User: The target is a stress-response A/B barrel domain-containing protein from Pseudonocardia.

Target sequence: MLSHTVLFRLRRPFDDEQRAEFVAALRTFAAEAPLTAGPMTVTVNLGVRDPANARFADAALSATFTDAETFTSYLKHPRHQVLATEVLEPACASWLSLQAEVS

Starting minibinder: SEQEELNAFIEAFRQLYQRNGRRYLRRLRRESGEGSGRSVALVALAFAKKRFSPRVYEQFLDYLADKYNA

Predicted structure:
Amino acid sequence: MLSHTVLFRLRRPFDDEQRAEFVAALRTFAAEAPLTAGPMTVTVNLGVRDPANARFADAALSATFTDAETFTSYLKHPRHQVLATEVLEPACASWLSLQAEVS
Amino acid sequence: SEQEELNAFIEAFRQLYQRNGRRYLRRLRRESGEGSGRSVALVALAFAKKRFSPRVYEQFLDYLADKYNA
Repeated sequence: MLSHTVLFRLRRPFDDEQRAEFVAALRTFAAEAPLTAGPMTVTVNLGVRDPANARFADAALSATFTDAETFTSYLKHPRHQVLATEVLEPACASWLSLQAEVS
Repeated sequence: SEQEELNAFIEAFRQLYQRNGRRYLRRLRRESGEGSGRSVALVALAFAKKRFSPRVYEQFLDYLADKYNA
């Protein structure tokens, strides 16, 4: 099994409405995410520490895939490209992606 | 060459929301046969699939997978 995690940083400045719209768009994508081996989850930074620090993410998504081949197909899927170009590019300053082995 | 055309297409795609992106999107929609109601990504994929051989189209998909990885 392959664990996929992405941490997103939004462009600054933004208000609570812009953050909520971004999170809603991520959740809409996650509800119909292609090729996952279970649900894709979306989480939001609680702001326990100062979120202006560049070391903190604003939101994350995570999912599992059967294997790397399935994950590669997910990256190539048209729905992923719609998310990337219509939600991520306009809203995000950056993101970091990690794929890890899960027993 | 087909490779040179792909490289130019990738550069134009990279600039989708920059100064010339909207003009380029109109061209992609016209040449792909896709309507104005479809997303930029779907229009770009439809255009590339029509224009390039299957092998070169797969190279475009690899580029997108690396660029976005989300």

Model: All structures and binding effects here are computed, not measured.

User: The starting binder has no reliable placement, so its contacts are unknown. Does changing its alanine 41 to histidine, alanine 65 to methionine and alanine 70 to leucine damage the interface?

Model: Yes, predicted binding suffers. Placement stays uncertain with these larger side chains, so the start remains the running best.

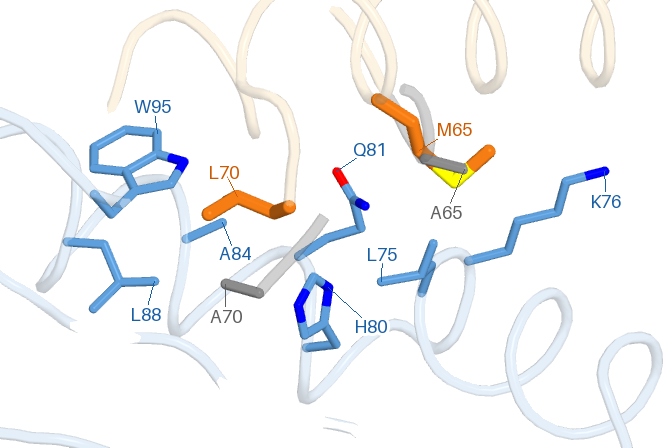
Binder alanine 70 to leucine and alanine 65 to methionine (old gray, new orange), with target residues including Leu75, His80 and Trp95 (blue). Here and below, any dashes link polar atoms that lie close in one sampled model; the text follows the consensus of the predictions, so the two can differ.

User: Is binding better or worse with serine 39 to lysine, alanine 65 to leucine and asparagine 69 to leucine?

Model: Worse, in the prediction. Neither version docks convincingly, so contacts cannot explain it.

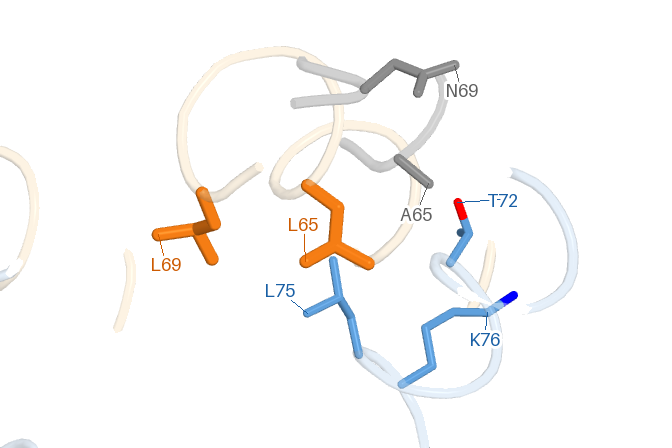
Asparagine 69 to leucine and alanine 65 to leucine, superimposed, with target Thr72, Leu75 and Lys76.

User: In the third helix, do glutamate 58 to glutamine, leucine 61 to alanine and lysine 67 to glutamate disrupt association?

Model: Yes, modelled association weakens, again with no dependable contacts to compare.

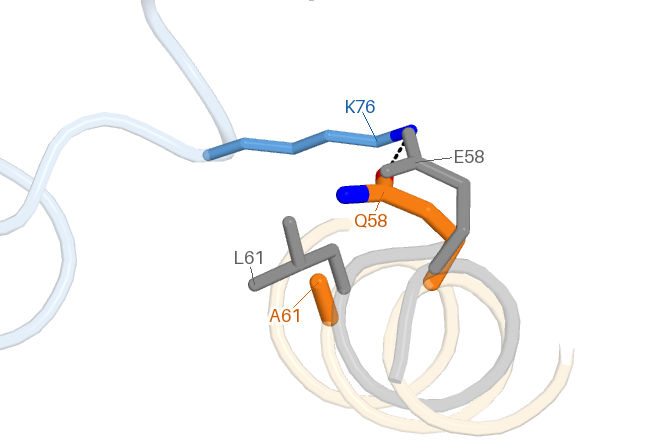
Leucine 61 to alanine and glutamate 58 to glutamine, with target Lys76.

User: How would you describe the impact of serine 39 to arginine, tyrosine 68 to leucine and alanine 70 to glutamate?

Model: Negative, most likely. The modelled placement is still too doubtful to suggest why.

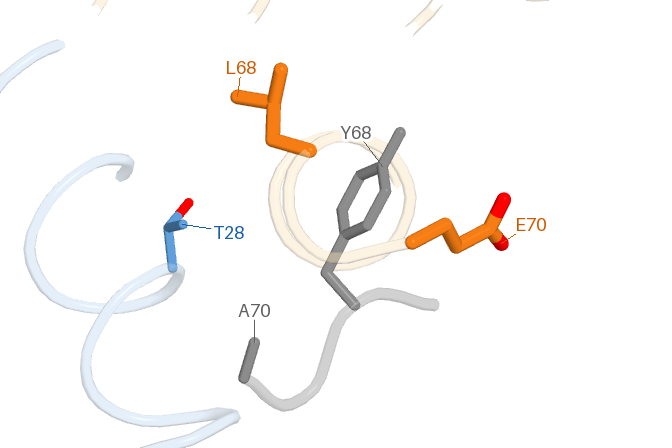
Tyrosine 68 to leucine and alanine 70 to glutamate, superimposed, with target Thr28.

User: Would ordering glutamate 58 to aspartate, alanine 65 to glutamate and alanine 70 to glutamate give me a better binder?

Model: No, a worse one is predicted. The added negative charge brings no settled pose.

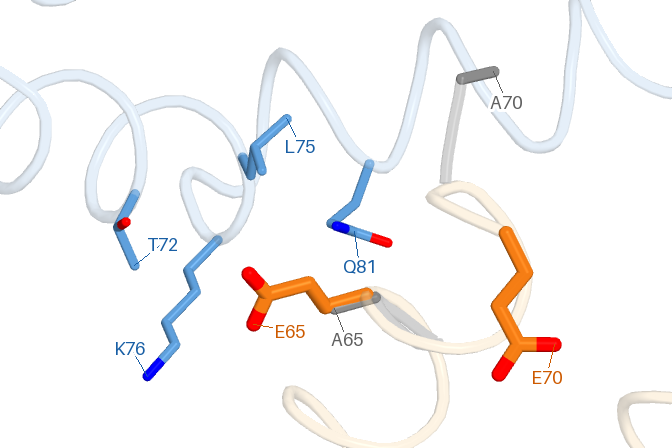
Alanines 70 and 65 to glutamate, superimposed, with target Thr72, Leu75, Lys76 and Gln81.

User: Do serine 39 to valine, glutamate 58 to alanine and alanine 70 to arginine damage the interface?

Model: Yes, computed binding suffers, with the position still unresolved. No edit so far is kept.

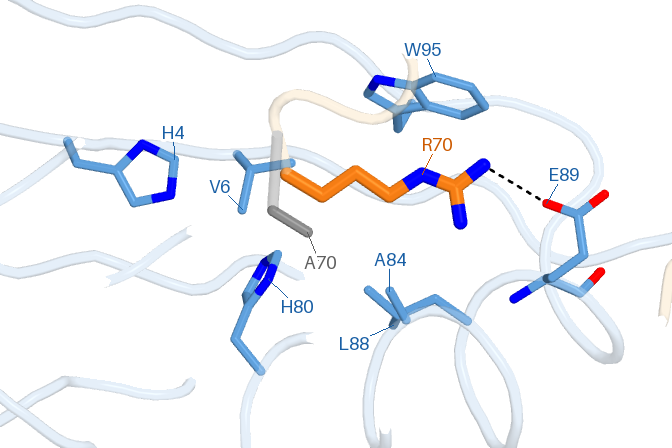
Alanine 70 to arginine, with target residues including His4, His80 and Trp95.

User: Take arginine 14 to histidine and glutamine 18 to arginine in the first helix, plus arginine 55 to glutamate in the third, all without known contacts. Better or worse?

Model: Better, by prediction, and this becomes the running best. The binder now has a credible pose, yet none of the new residues touches the target consistently. They may act indirectly, through the binder's fold or charge distribution, and their contributions cannot be separated.

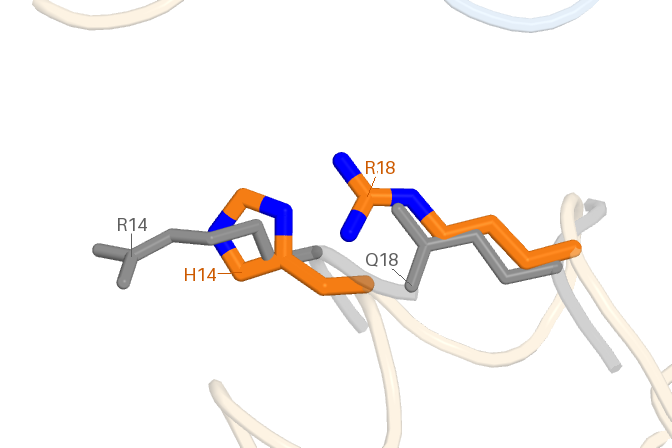
Arginine 14 to histidine and glutamine 18 to arginine, with no target residue close enough to show.

User: Next come leucine 45 to tryptophan, leucine 61 to asparagine and tyrosine 68 to serine. Leu45, in the second helix, rests against target Pro78 and Gln81, and Leu61 against Lys76. Tyr68 contacts target Ala84, Thr85, Glu89 and Trp95, hydrogen bonding to Glu89 and, through backbone, Trp95. Is association disrupted?

Model: Yes, predicted association is far weaker, and the pose becomes unreliable. Serine cannot cover the surface an aromatic ring does, and tryptophan may crowd its site, but any of the three could be responsible.

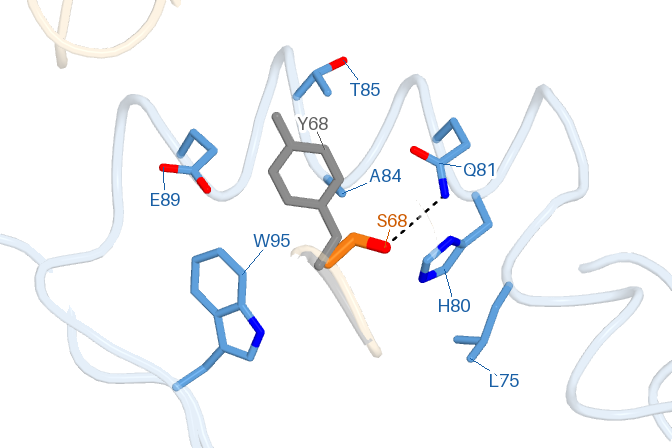
Tyrosine 68 to serine, with target residues including Ala84, Thr85, Glu89 and Trp95.

User: What is the impact of phenylalanine 13 to leucine, arginine 38 to glycine and asparagine 69 to phenylalanine? Phe13 touches target Thr85, while Arg38 has no lasting partner. Asn69, in the terminal loop, touches target Leu75 and hydrogen bonds to strand residues Ser97 and Gln99.

Model: Negative, most likely, with no trustworthy pose predicted. Phenylalanine lacks asparagine's hydrogen-bonding amide, which may be part of the cost.

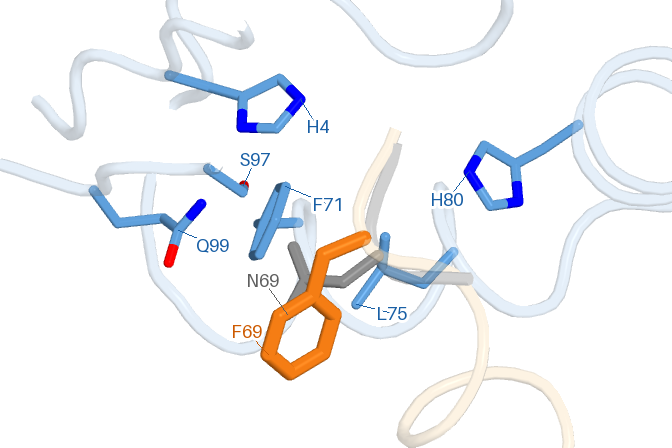
Asparagine 69 to phenylalanine, with target residues including Leu75, Ser97 and Gln99.

User: Consider serine 39 to histidine, leucine 45 to glycine and leucine 64 to arginine. Ser39, in a loop, touches target Val82 and hydrogen bonds to Glu86. Both leucines meet target Gln81, and Leu45 also Pro78. Would this be a better binder to order?

Model: No, it is predicted to be worse, and its placement is uncertain. Losing two leucines plausibly removes nonpolar packing against the target helix, and histidine may fit poorly in serine's place.

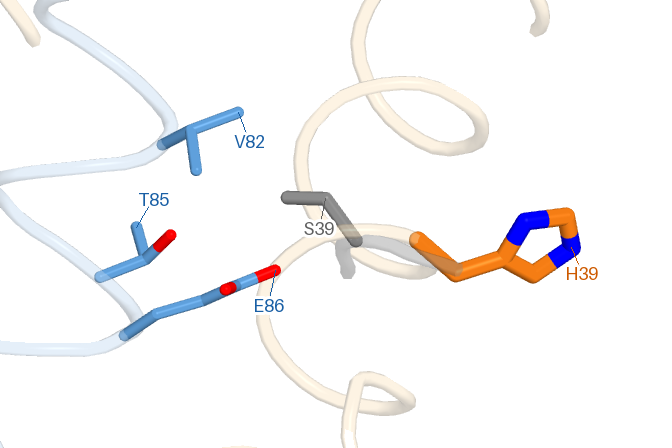
Serine 39 to histidine, with target Val82, Thr85 and Glu86.

User: Do tyrosine 17 to phenylalanine, leucine 42 to valine and tyrosine 68 to glutamate damage the interface? Tyr17 leans on target Thr85, Leu42 on Val82, and Tyr68 spans Ala84, Thr85, Glu89 and Trp95.

Model: Yes, binding is expected to suffer, and no clear pose survives. Glutamate could put a negative charge beside target Glu89 while giving up the ring, though the other edits may contribute.

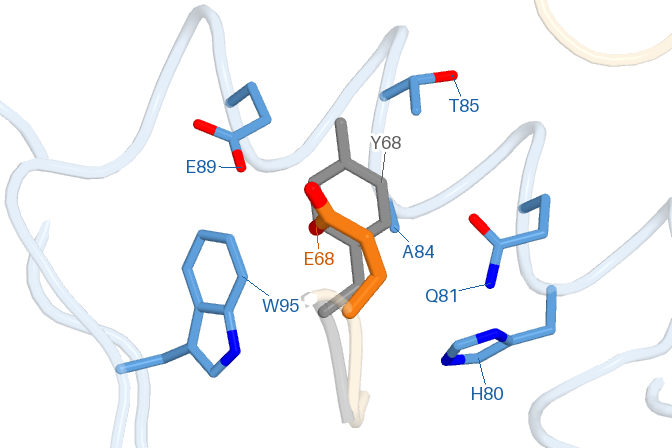
Tyrosine 68 to glutamate, with target residues including Thr85, Glu89 and Trp95.

User: Better or worse with serine 39 to glutamate, leucine 45 to serine and leucine 61 to glutamine? Their current target partners are Val82 and Glu86, Pro78 and Gln81, and Lys76, respectively.

Model: Worse, as modelled. Glu39 touches target Val82 and Glu86, but trades the hydrogen bond for a meeting of like charges. Ser45 only grazes target Gln81. Gln61 still touches target Lys76 and gains a hydrogen bond to Gln81. Binder Leu64 loses target Gln81, and binder Tyr68 exchanges its bonds to Glu89 and Trp95 for a backbone bond to His80. Repulsion and thinner packing probably outweigh the gains.

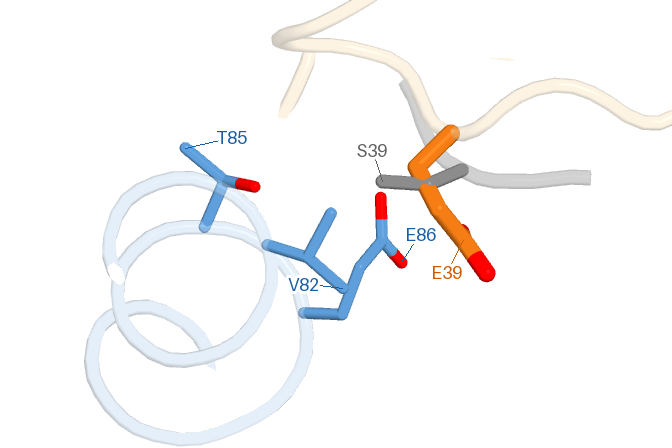
Serine 39 to glutamate, with target Val82, Thr85 and Glu86.

User: Do phenylalanine 9 to tyrosine, isoleucine 10 to phenylalanine and glycine 21 to alanine disrupt association? All lie in the first helix, without persistent target contacts.

Model: No, predicted association improves greatly, making this the running best. The new residues make no stable target contacts either. However, binder Arg18 now touches target Thr85 and forms a salt bridge with Glu89, and binder Tyr68 adds Gln81, while binder Tyr17 leaves Thr85. Alanine favors helices more than glycine does, and the aromatics may repack the binder, so together they may position the first helix better.

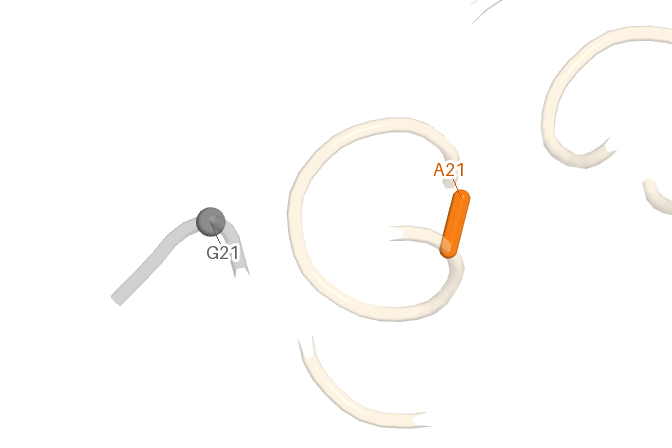
Glycine 21 to alanine, superimposed, with no target residue close enough to show.

User: How would you describe serine 39 to threonine, leucine 61 to glycine and aspartate 62 to glutamate? Ser39 hydrogen bonds to target Glu86. Leu61 lies against target Lys76, which forms a salt bridge with Asp62.

Model: Negative, the predictions suggest. Glu62 keeps the bridge and packs against target Lys76, but Gly61 hardly reaches that lysine. Thr39 loses the hydrogen bond and just brushes target Val82 and Glu86. Binder His14 gains a hydrogen bond to target Gln81, and binder Ala41 a contact with Glu86, apparently too little to compensate.

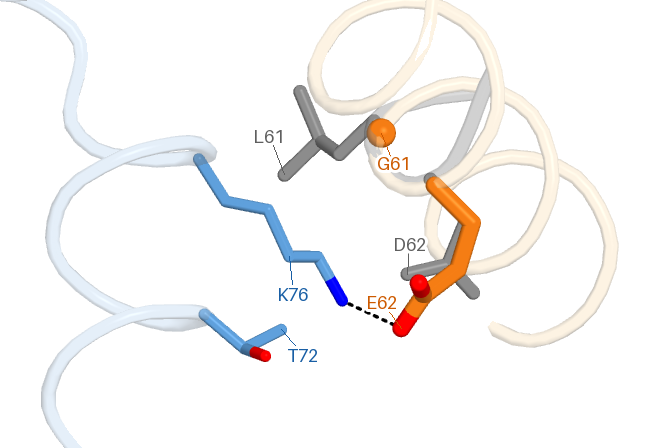
Aspartate 62 to glutamate and leucine 61 to glycine, with target Thr72 and Lys76.

User: Would ordering serine 39 to isoleucine, aspartate 62 to phenylalanine and leucine 64 to glutamine give me a better binder? These residues currently engage target Glu86, Lys76 and Gln81, respectively.

Model: No, a much worse one is predicted, without a convincing pose. Isoleucine cannot supply serine's hydrogen bond, nor phenylalanine the salt bridge, so the losses may compound.

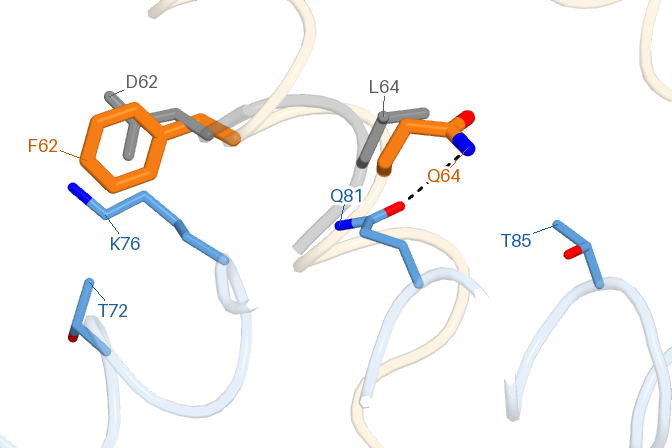
Leucine 64 to glutamine and aspartate 62 to phenylalanine, with target Thr72, Lys76, Gln81 and Thr85.

User: Do leucine 45 to proline, leucine 64 to methionine and tyrosine 68 to lysine damage the interface? The leucines share target Gln81, Leu45 also covers Pro78, and Tyr68 reaches Gln81, Ala84, Thr85, Glu89 and Trp95.

Model: Yes, predicted binding suffers badly and the placement becomes doubtful. Proline may distort the second helix, and lysine, although opposite in charge to target Glu89, lacks tyrosine's broad ring.

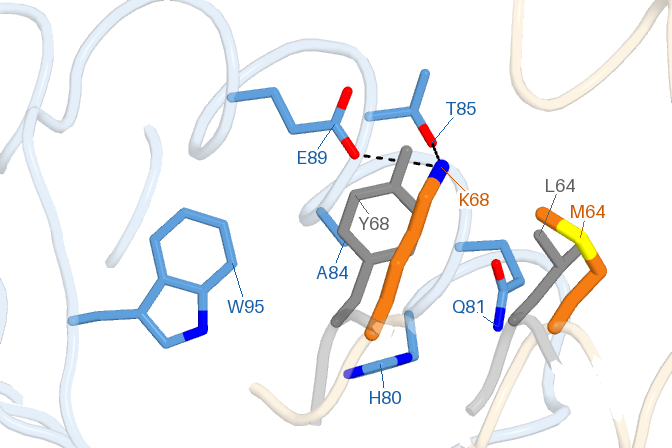
Tyrosine 68 to lysine and leucine 64 to methionine, with target residues including Gln81, Glu89 and Trp95.

User: Which design is best overall, and what does this target want?

Model: The best carries Tyr9, Phe10, His14, Arg18, Ala21 and Glu55. It is predicted to bind far better than the start, with a confidently modelled interface.

Final sequence: SEQEELNAYFEAFHQLYRRNARRYLRRLRRESGEGSGRSVALVALAFAKKRFSPEVYEQFLDYLADKYNA

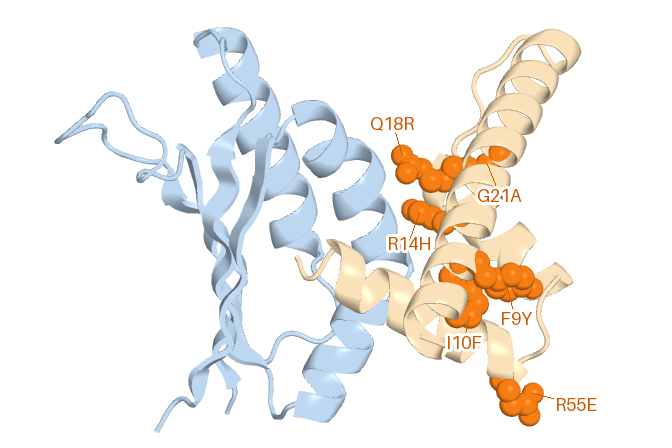
The final complex, with the target pale blue, the binder pale orange and the changed side chains as orange spheres.

The predictions favor nonpolar coverage of the target's helical surface: binder Ala41, Leu42, Leu45 and Leu64 around target Pro78, Gln81 and Val82, with binder Leu61 on Lys76 and Ala65 on Leu75. Binder Tyr68 adds a ring that spans target Gln81 to Trp95 and hydrogen bonds to Glu89.

Around this, they favor complementary polar groups. Binder Glu58 and Asp62 pair with target Lys76, and binder Arg18 with target Glu89. The small binder Ser39 and the backbone at binder positions 40 and 41 hydrogen bond to target Glu86. Binder Asn69 bonds to target Ser97, and Ala70 makes backbone bonds with target His4, Tyr74 and His80.

Every step changes several residues, so single-position lessons remain inferences. Still, the predictions argue against replacing Tyr68, enlarging Ser39, placing acids beside target Glu86 or Glu89, and giving up the contacting leucines. They favor keeping those contacts while tuning the residues behind them, especially in the first helix.